# Designing a minibinder against DNA polymerase III subunit chi

The target is DNA polymerase III subunit chi from Legionellales.

Target sequence: MSPIRVDFYLLASSLPESRWLVACRLIEKAYTKGHTIFVFCDNQQQAEYLDELLWTFKDDSFIPHNLQGEGPEPPPPVQIGYQKEPRGFTDILLNLSTNIPIFYTRFKRVIELVSNVEHEKEVSRLHYKKYRNKGCALHTHSIE

Starting binder sequence: MSEIKKLRQAVVQAFFEAEDKDVELVSLLINMVETLEAGNEVSEEQIERLKKLLKKTTNEEIIELAEQFLEILENQ

Co-folded model of the target and the binder:
Amino acid sequence: MSPIRVDFYLLASSLPESRWLVACRLIEKAYTKGHTIFVFCDNQQQAEYLDELLWTFKDDSFIPHNLQGEGPEPPPPVQIGYQKEPRGFTDILLNLSTNIPIFYTRFKRVIELVSNVEHEKEVSRLHYKKYRNKGCALHTHSIE
Amino acid sequence: MSEIKKLRQAVVQAFFEAEDKDVELVSLLINMVETLEAGNEVSEEQIERLKKLLKKTTNEEIIELAEQFLEILENQ
Repeated sequence: MSPIRVDFYLLASSLPESRWLVACRLIEKAYTKGHTIFVFCDNQQQAEYLDELLWTFKDDSFIPHNLQGEGPEPPPPVQIGYQKEPRGFTDILLNLSTNIPIFYTRFKRVIELVSNVEHEKEVSRLHYKKYRNKGCALHTHSIE
Repeated sequence: MSEIKKLRQAVVQAFFEAEDKDVELVSLLINMVETLEAGNEVSEEQIERLKKLLKKTTNEEIIELAEQFLEILENQ
């Protein structure tokens, strides 16, 4: 079994809107490369915000997505949730929550976004150590 | 890729790998690199603090990254 790959992206900006736009860019990139993606948010408000933002962040963006619990079966290649383990997603987990969901172990790759805010950077180091202790393959990036 | 952007990527890697004793140094360096990259002035207080923390660390990679930053700053 290959180890789970975990990519940490540290944002240059501490502005909240930058985090959401970077998330959209990462989702688009993964989708255009043929991946399926589950996005895990802290709460319903965040999930709904991202759901709407994915339609509007780029004029010609056509990323099929839905909120977990809504829409068709089978689900589109991108699904956004905040509570439950998704059905049928095992490729990419984009973790936008402050916690590591226990179901991360079902995915081939996890992406962590880290705002340039001192508390969030500290939490990200704790996540980094947890993934390392579990034998994940870790990579780090800086992103605007 | 610009010199400051390459430095930022290296400092970010160092931040996640650093031992707890060096975290303050690397976190300060990240903030200073971000300030300079945004076109803002790095404060004298930050520069002084960075230099103090450098005297206490034995981590050669972190020292090299901080020295690279200071060289970039001098050339502004």

All structures and binding effects described here are computed rather than measured, and they may be mistaken.

1. The binder's loop residue A18 hydrogen-bonds through the backbone to target R125. What does A18→L do? It is predicted to weaken binding relative to the starting design, which remains the reference. No reliable bound arrangement emerges, so the new contacts are unknown, but leucine may be too bulky for this loop.

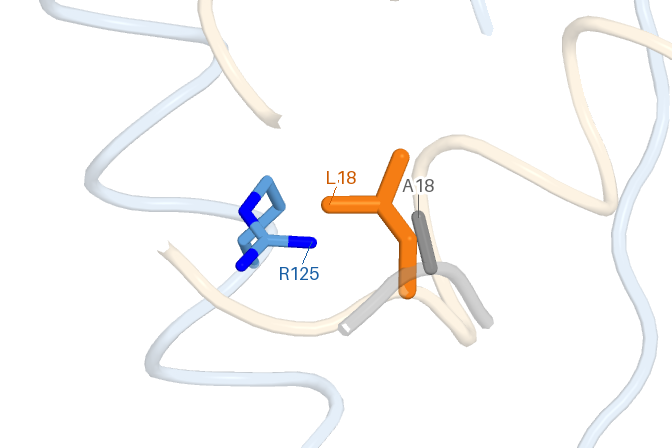
A18→L beside target R125, with the old side chain in gray, the new one in orange and target residues in blue. Each close-up shows one of several predicted models, with close polar atoms joined by dashes; the text follows the consensus of the predictions, so the two can differ.

2. In the binder's second helix, V23 rests against target R125. How does V23→Q fare? This design is predicted to bind worse and is set aside. Its position on the target is uncertain, though a longer, polar side chain could be hard to fit beside the arginine.

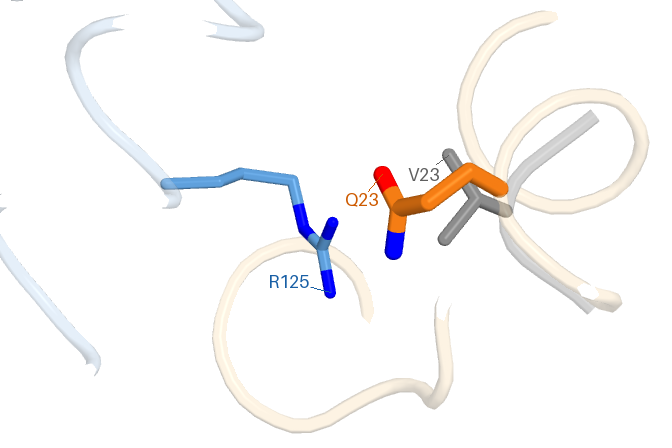
V23→Q with target R125.

3. F15, in the binder's first helix, lies against target K121 and R125 and forms a backbone hydrogen bond to R125. What follows from F15→Q? Binding is predicted to be much weaker, and the substitution is dropped. The complex cannot be modelled with confidence. Glutamine probably lacks the broad surface that the ring offers to the long carbon chains of lysine and arginine.

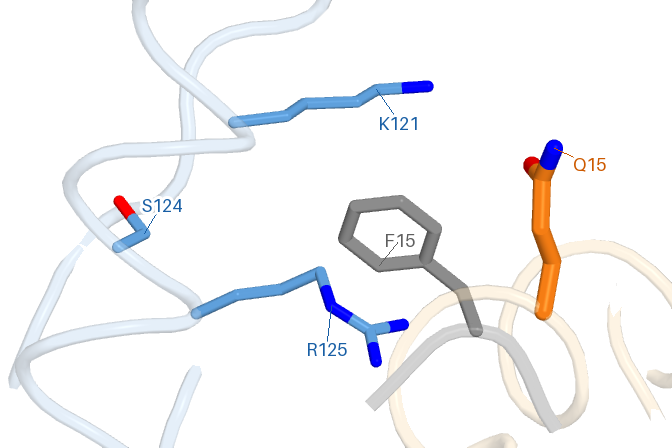
F15→Q with target K121, S124 and R125.

4. The binder's next residue, F16, touches target F8, S124, Y128 and T140, between a helix and the strands. What is the effect of F16→Y? It is predicted to strengthen binding, and this design becomes the reference. Tyrosine keeps those contacts, also touches target R125 and hydrogen-bonds to S124. The gain likely comes from giving the serine a polar partner while preserving the ring's fit.

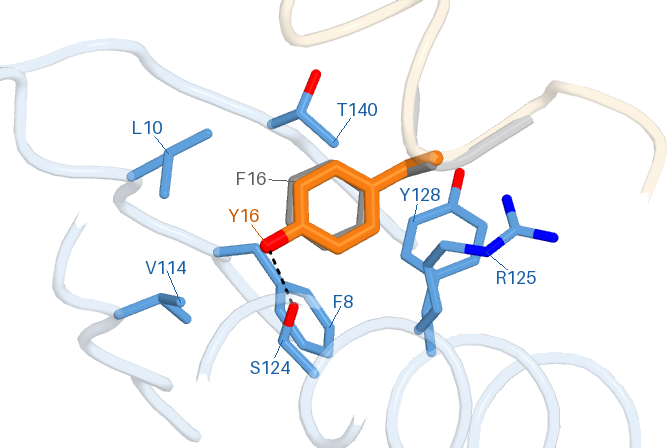
F16→Y among target F8, L10, V114, S124, R125, Y128 and T140.

5. With Y16 in place, binder A18 still makes its backbone hydrogen bond to target R125. How does A18→Q compare? The design is predicted to bind far worse, so alanine stays. There is no dependable structure to inspect, but the results with leucine and glutamine suggest that the loop has little use for a longer side chain, whether nonpolar or polar.

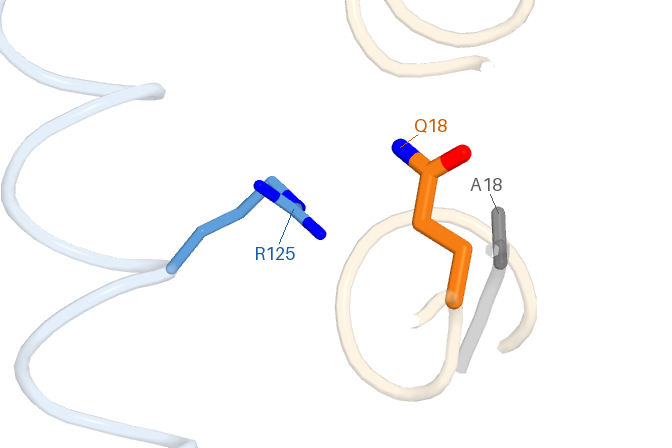
A18→Q with target R125.

6. E19, in the same binder loop, only grazes target R125. What happens with E19→F? A large loss of binding is predicted, and the reference stands. The variant has no clear placement, and so slight an original contact does not explain the result. Losing a negative charge near a positive patch of the target may contribute.

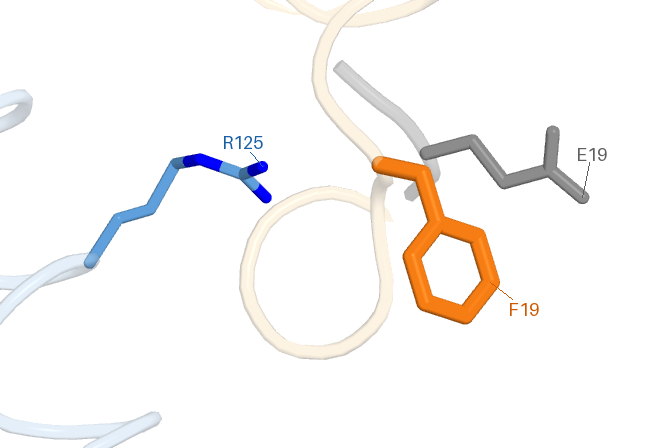
E19→F, overlaid on the earlier design's pose, with target R125.

7. What if binder F15, whose ring lies along target K121 and R125, undergoes F15→R? The substitution is predicted to weaken binding greatly and is not kept. No trustworthy complex results. As with glutamine, the ring is lost, and arginine may also be repelled by these positively charged neighbours.

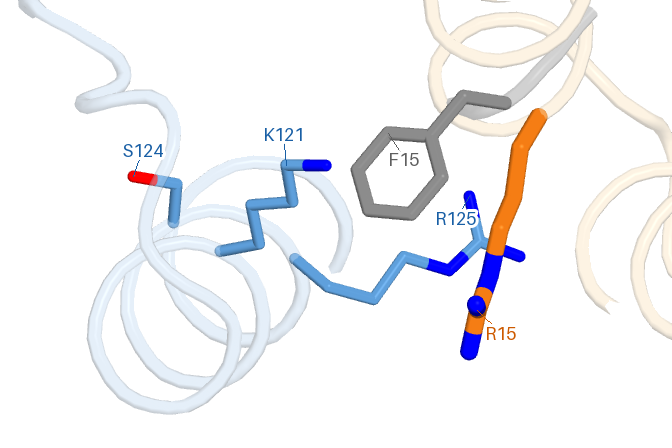
F15→R with target K121, S124 and R125.

8. Besides touching target K121 and R125, binder F15 hydrogen-bonds to R125 through the backbone. How does F15→P turn out? It is predicted to bind much worse and is discarded. The bound structure is uncertain. Proline removes the aromatic surface and, lacking a backbone NH, could also distort the first helix.

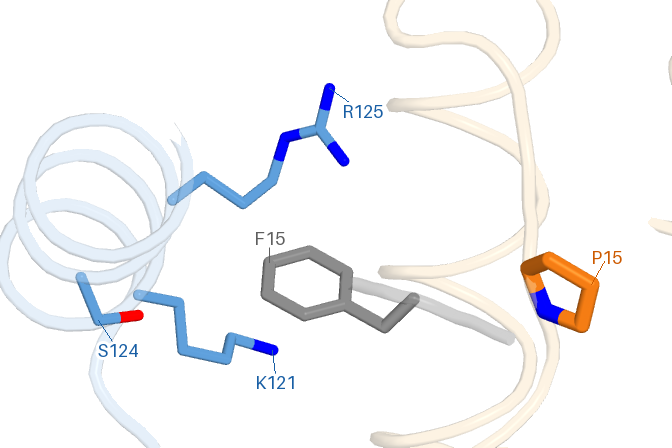
F15→P, overlaid on the earlier design's pose, with target K121, S124 and R125.

9. Binder A18 meets target R125 through a backbone hydrogen bond. What comes of A18→G, which removes its methyl group? Predicted binding falls sharply, and alanine is retained. The model again gives no reliable arrangement. Glycine may leave the loop too flexible; together with leucine and glutamine, it suggests that alanine provides restraint without bulk.

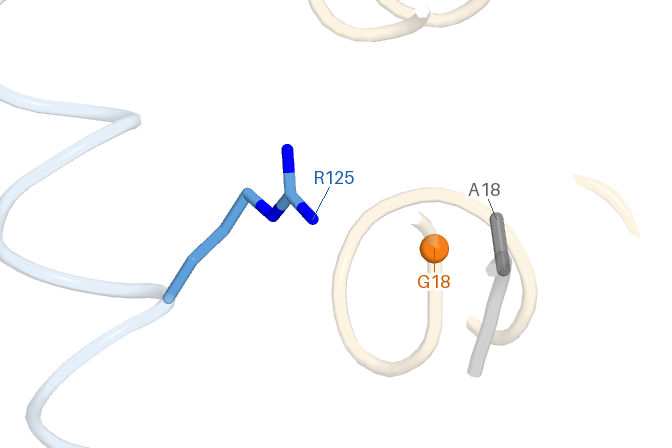
A18→G with target R125.

10. In the reference, N31 of the binder's second helix hydrogen-bonds to target E118 and K121. What does N31→D bring? The design is predicted to bind far worse and goes no further. Its contacts cannot be established. Aspartate is similar in shape, but it loses the amide's hydrogen-bond donor and would probably put a negative charge next to E118.

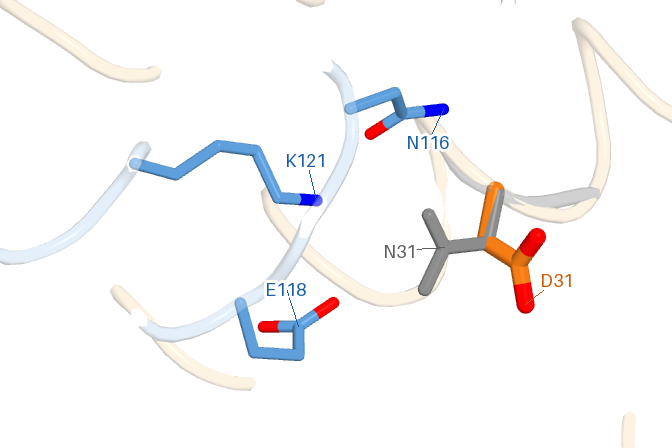
N31→D, overlaid on the earlier design's pose, with target N116, E118 and K121.

11. How does F15→I affect the binder, given that the phenylalanine leans on target K121 and R125? It is predicted to weaken binding severely, so F15 remains. No convincing complex is obtained. Isoleucine is nonpolar yet fares poorly like glutamine, arginine and proline, which suggests that the ring's flat shape and reach matter.

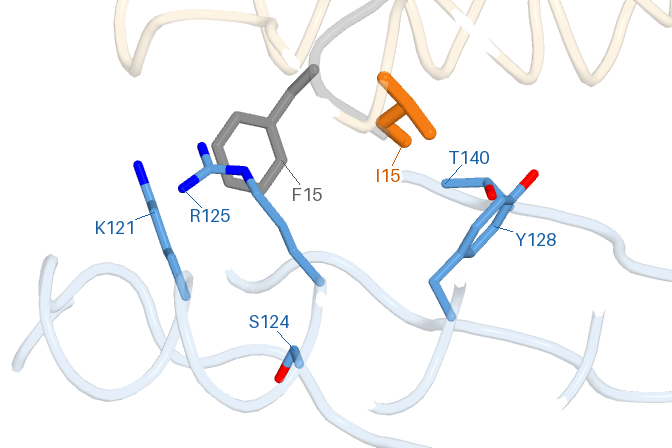
F15→I with target K121, S124, R125, Y128 and T140.

12. E17, in the binder's first helix, lies against target Y128, hydrogen-bonds to it and forms a salt bridge with R132. What is the result of E17→D? Much weaker binding is predicted, and the reference is unchanged. The variant's placement is unclear. Aspartate keeps the charge but is a carbon shorter, so it may fail to reach these partners.

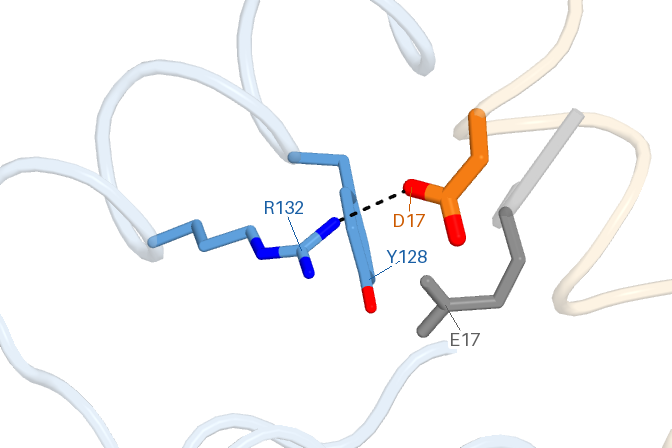
E17→D with target Y128 and R132.

13. Also in the first helix, binder R8 rests on target S142 and forms a salt bridge with E144. Where does R8→A lead? This design is predicted to bind much worse and is left behind. It yields no dependable bound structure. Alanine has neither arginine's reach nor its charge, so it probably loses hold of the target's C-terminal segment.

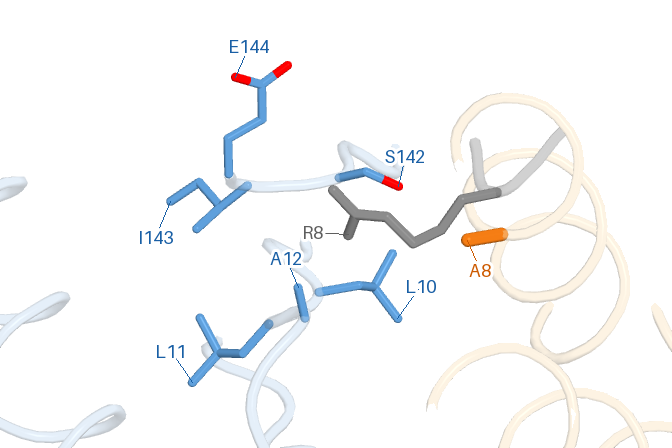
R8→A with target L10, L11, A12, S142, I143 and E144.

14. Binder V23 sits against target R125. How does V23→A perform? It is predicted to bind better, and the new reference carries both Y16 and A23. Alanine still touches R125, so the contacts alone do not explain the gain. A smaller side chain may fit more comfortably, consistent with the result for glutamine, and alanine also favors a helix more than valine does.

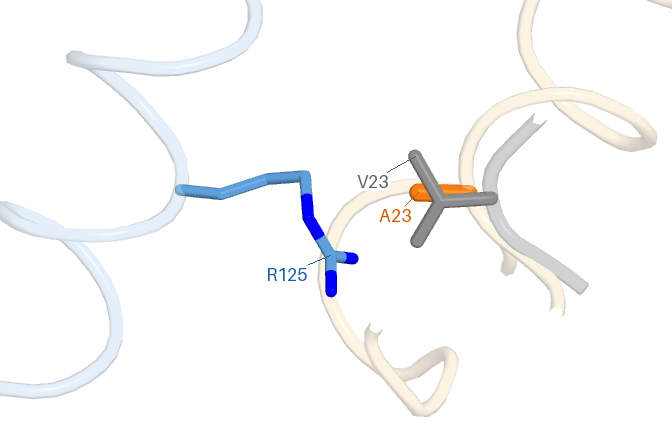
V23→A with target R125.

15. E34, in the binder's second helix, touches target A12 and, in the reference, hydrogen-bonds to N116. What does E34→F change? It is predicted to strengthen binding greatly, and F34 joins Y16 and A23 in the reference. The hydrogen bond is gone, but the ring lies against target L11, A12, N116 and S142. Covering this uncharged patch of strands and loops is likely worth more than the glutamate's polar contact.

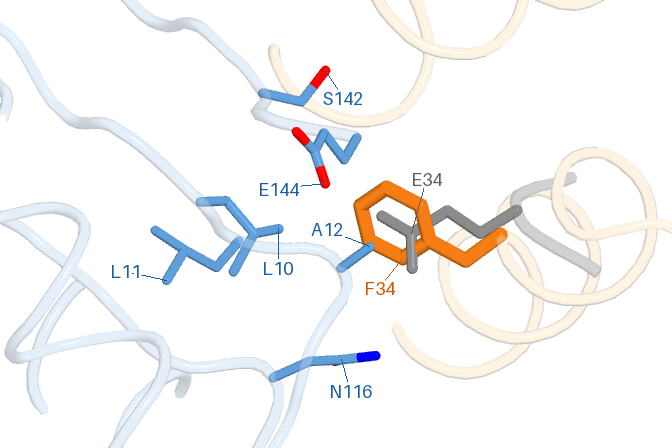
E34→F among target L10, L11, A12, N116, S142 and E144.

16. Q9, in the binder's first helix, has no consistent contact with the target. What is the outcome of Q9→D? Predicted binding is about the same, and the substitution is not adopted. Aspartate just brushes target S142, while binder Q13 loses its hydrogen bond to target T140. Both differences may be too peripheral to matter much.

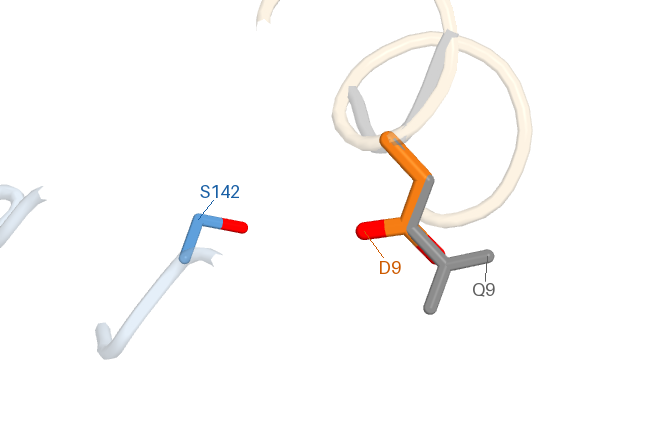
Q9→D with target S142.

17. Binder A23 lies against target R125. How does A23→D work out? The design is predicted to bind far worse, so A23 stays. Aspartate forms a salt bridge with R125, and binder K5 gains one with target E144. However, binder D20 loses its bridge to R125, and binder S27 loses its hydrogen bonds to target E118 and K121. The new acid probably competes with D20 and unsettles the second helix, at a site that seems to prefer a small nonpolar residue.

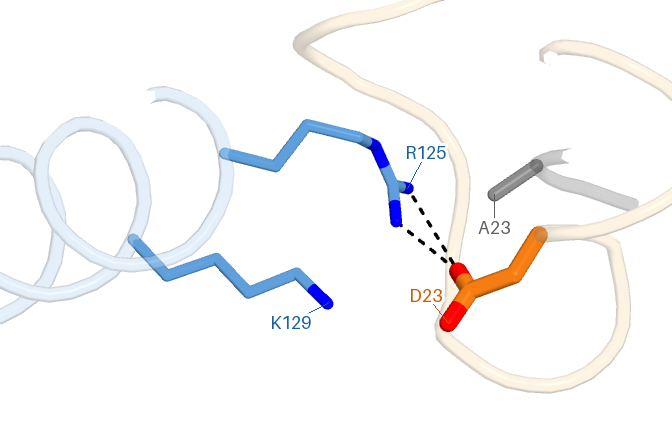
A23→D with target R125 and K129.

18. I47, in the binder's third helix, makes no lasting contact with the target. What does I47→F do? It is predicted to leave binding essentially unchanged, and the reference keeps isoleucine. Phenylalanine makes no lasting contact either, presumably because the position is too far from the interface.

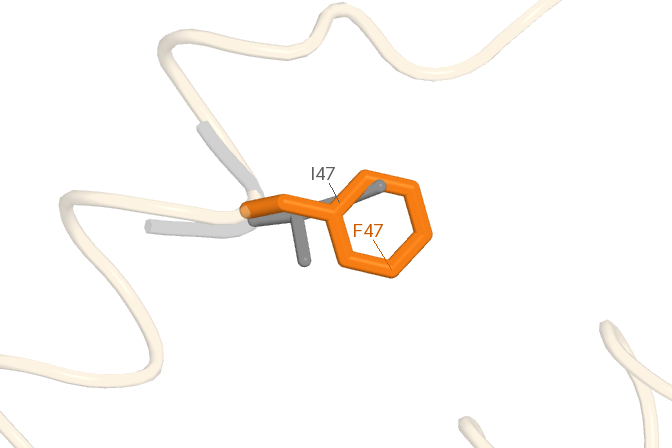
I47→F, with no target residue close enough to be drawn.

19. E37, in the binder's second helix, makes only marginal contact with the like-charged target E144. What follows from E37→Q? Binding is predicted to stay much the same, and the substitution is not carried forward. Glutamine also only skims E144, binder R8 comes to rest against that residue, and binder Q13 loses its hydrogen bond to target T140. Any repulsion from the glutamate was probably minor.

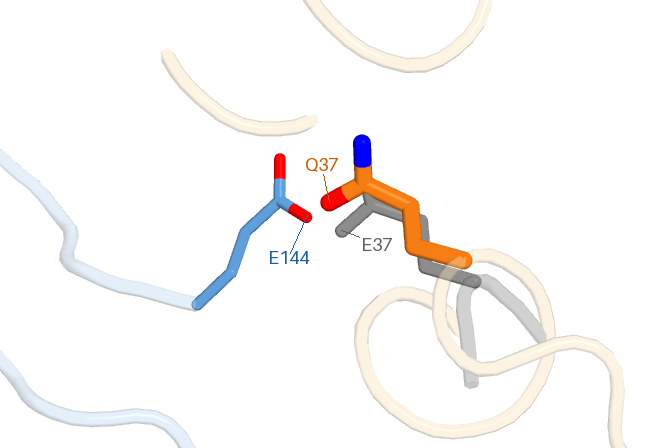
E37→Q with target E144.

The best design overall combines F16→Y, V23→A and E34→F. It is predicted to bind far better than the starting design, and its interface is modelled with confidence.

Final binder sequence: MSEIKKLRQAVVQAFYEAEDKDAELVSLLINMVFTLEAGNEVSEEQIERLKKLLKKTTNEEIIELAEQFLEILENQ

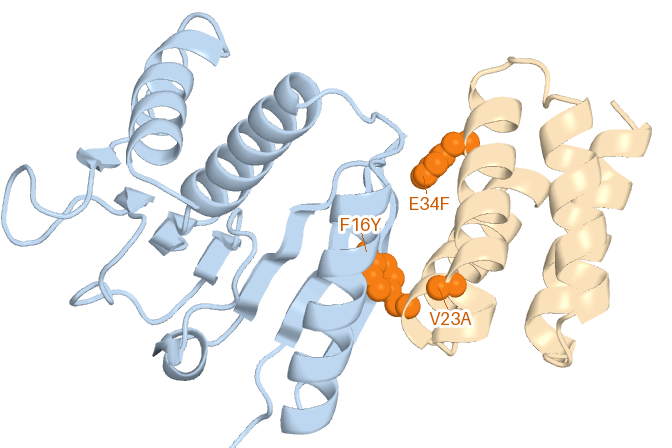
The final complex, with the target in pale blue, the binder in pale orange and the side chains that differ from the start as orange spheres.

The predictions favor aromatic side chains at three binder positions: F15 along target K121 and R125, Y16 between target helix and strands with its hydrogen bond to S124, and F34 over target L11, A12, N116 and S142. Near target R125, they favor alanine at binder positions 18 and 23. Binder V12 and I30 cover target L10, although neither was varied.

Among the binder's polar residues, the predictions favor the long acid E17 for target Y128 and R132, the neutral amide N31 for target N116, E118 and K121, and R8, which in the final design rests on and hydrogen-bonds to target S142. Binder D20 pairs with target R125 and K129, and binder S27 with target E118 and K121; these too were never substituted.

The changes to avoid in the binder, on these predictions, are removing the ring at 15, shortening 8 or 17, placing longer residues or glycine at 18, putting phenylalanine at 19, and introducing glutamine at 23 or aspartate at 23 or 31. The substitutions tried at 9, 37 and 47 make little predicted difference.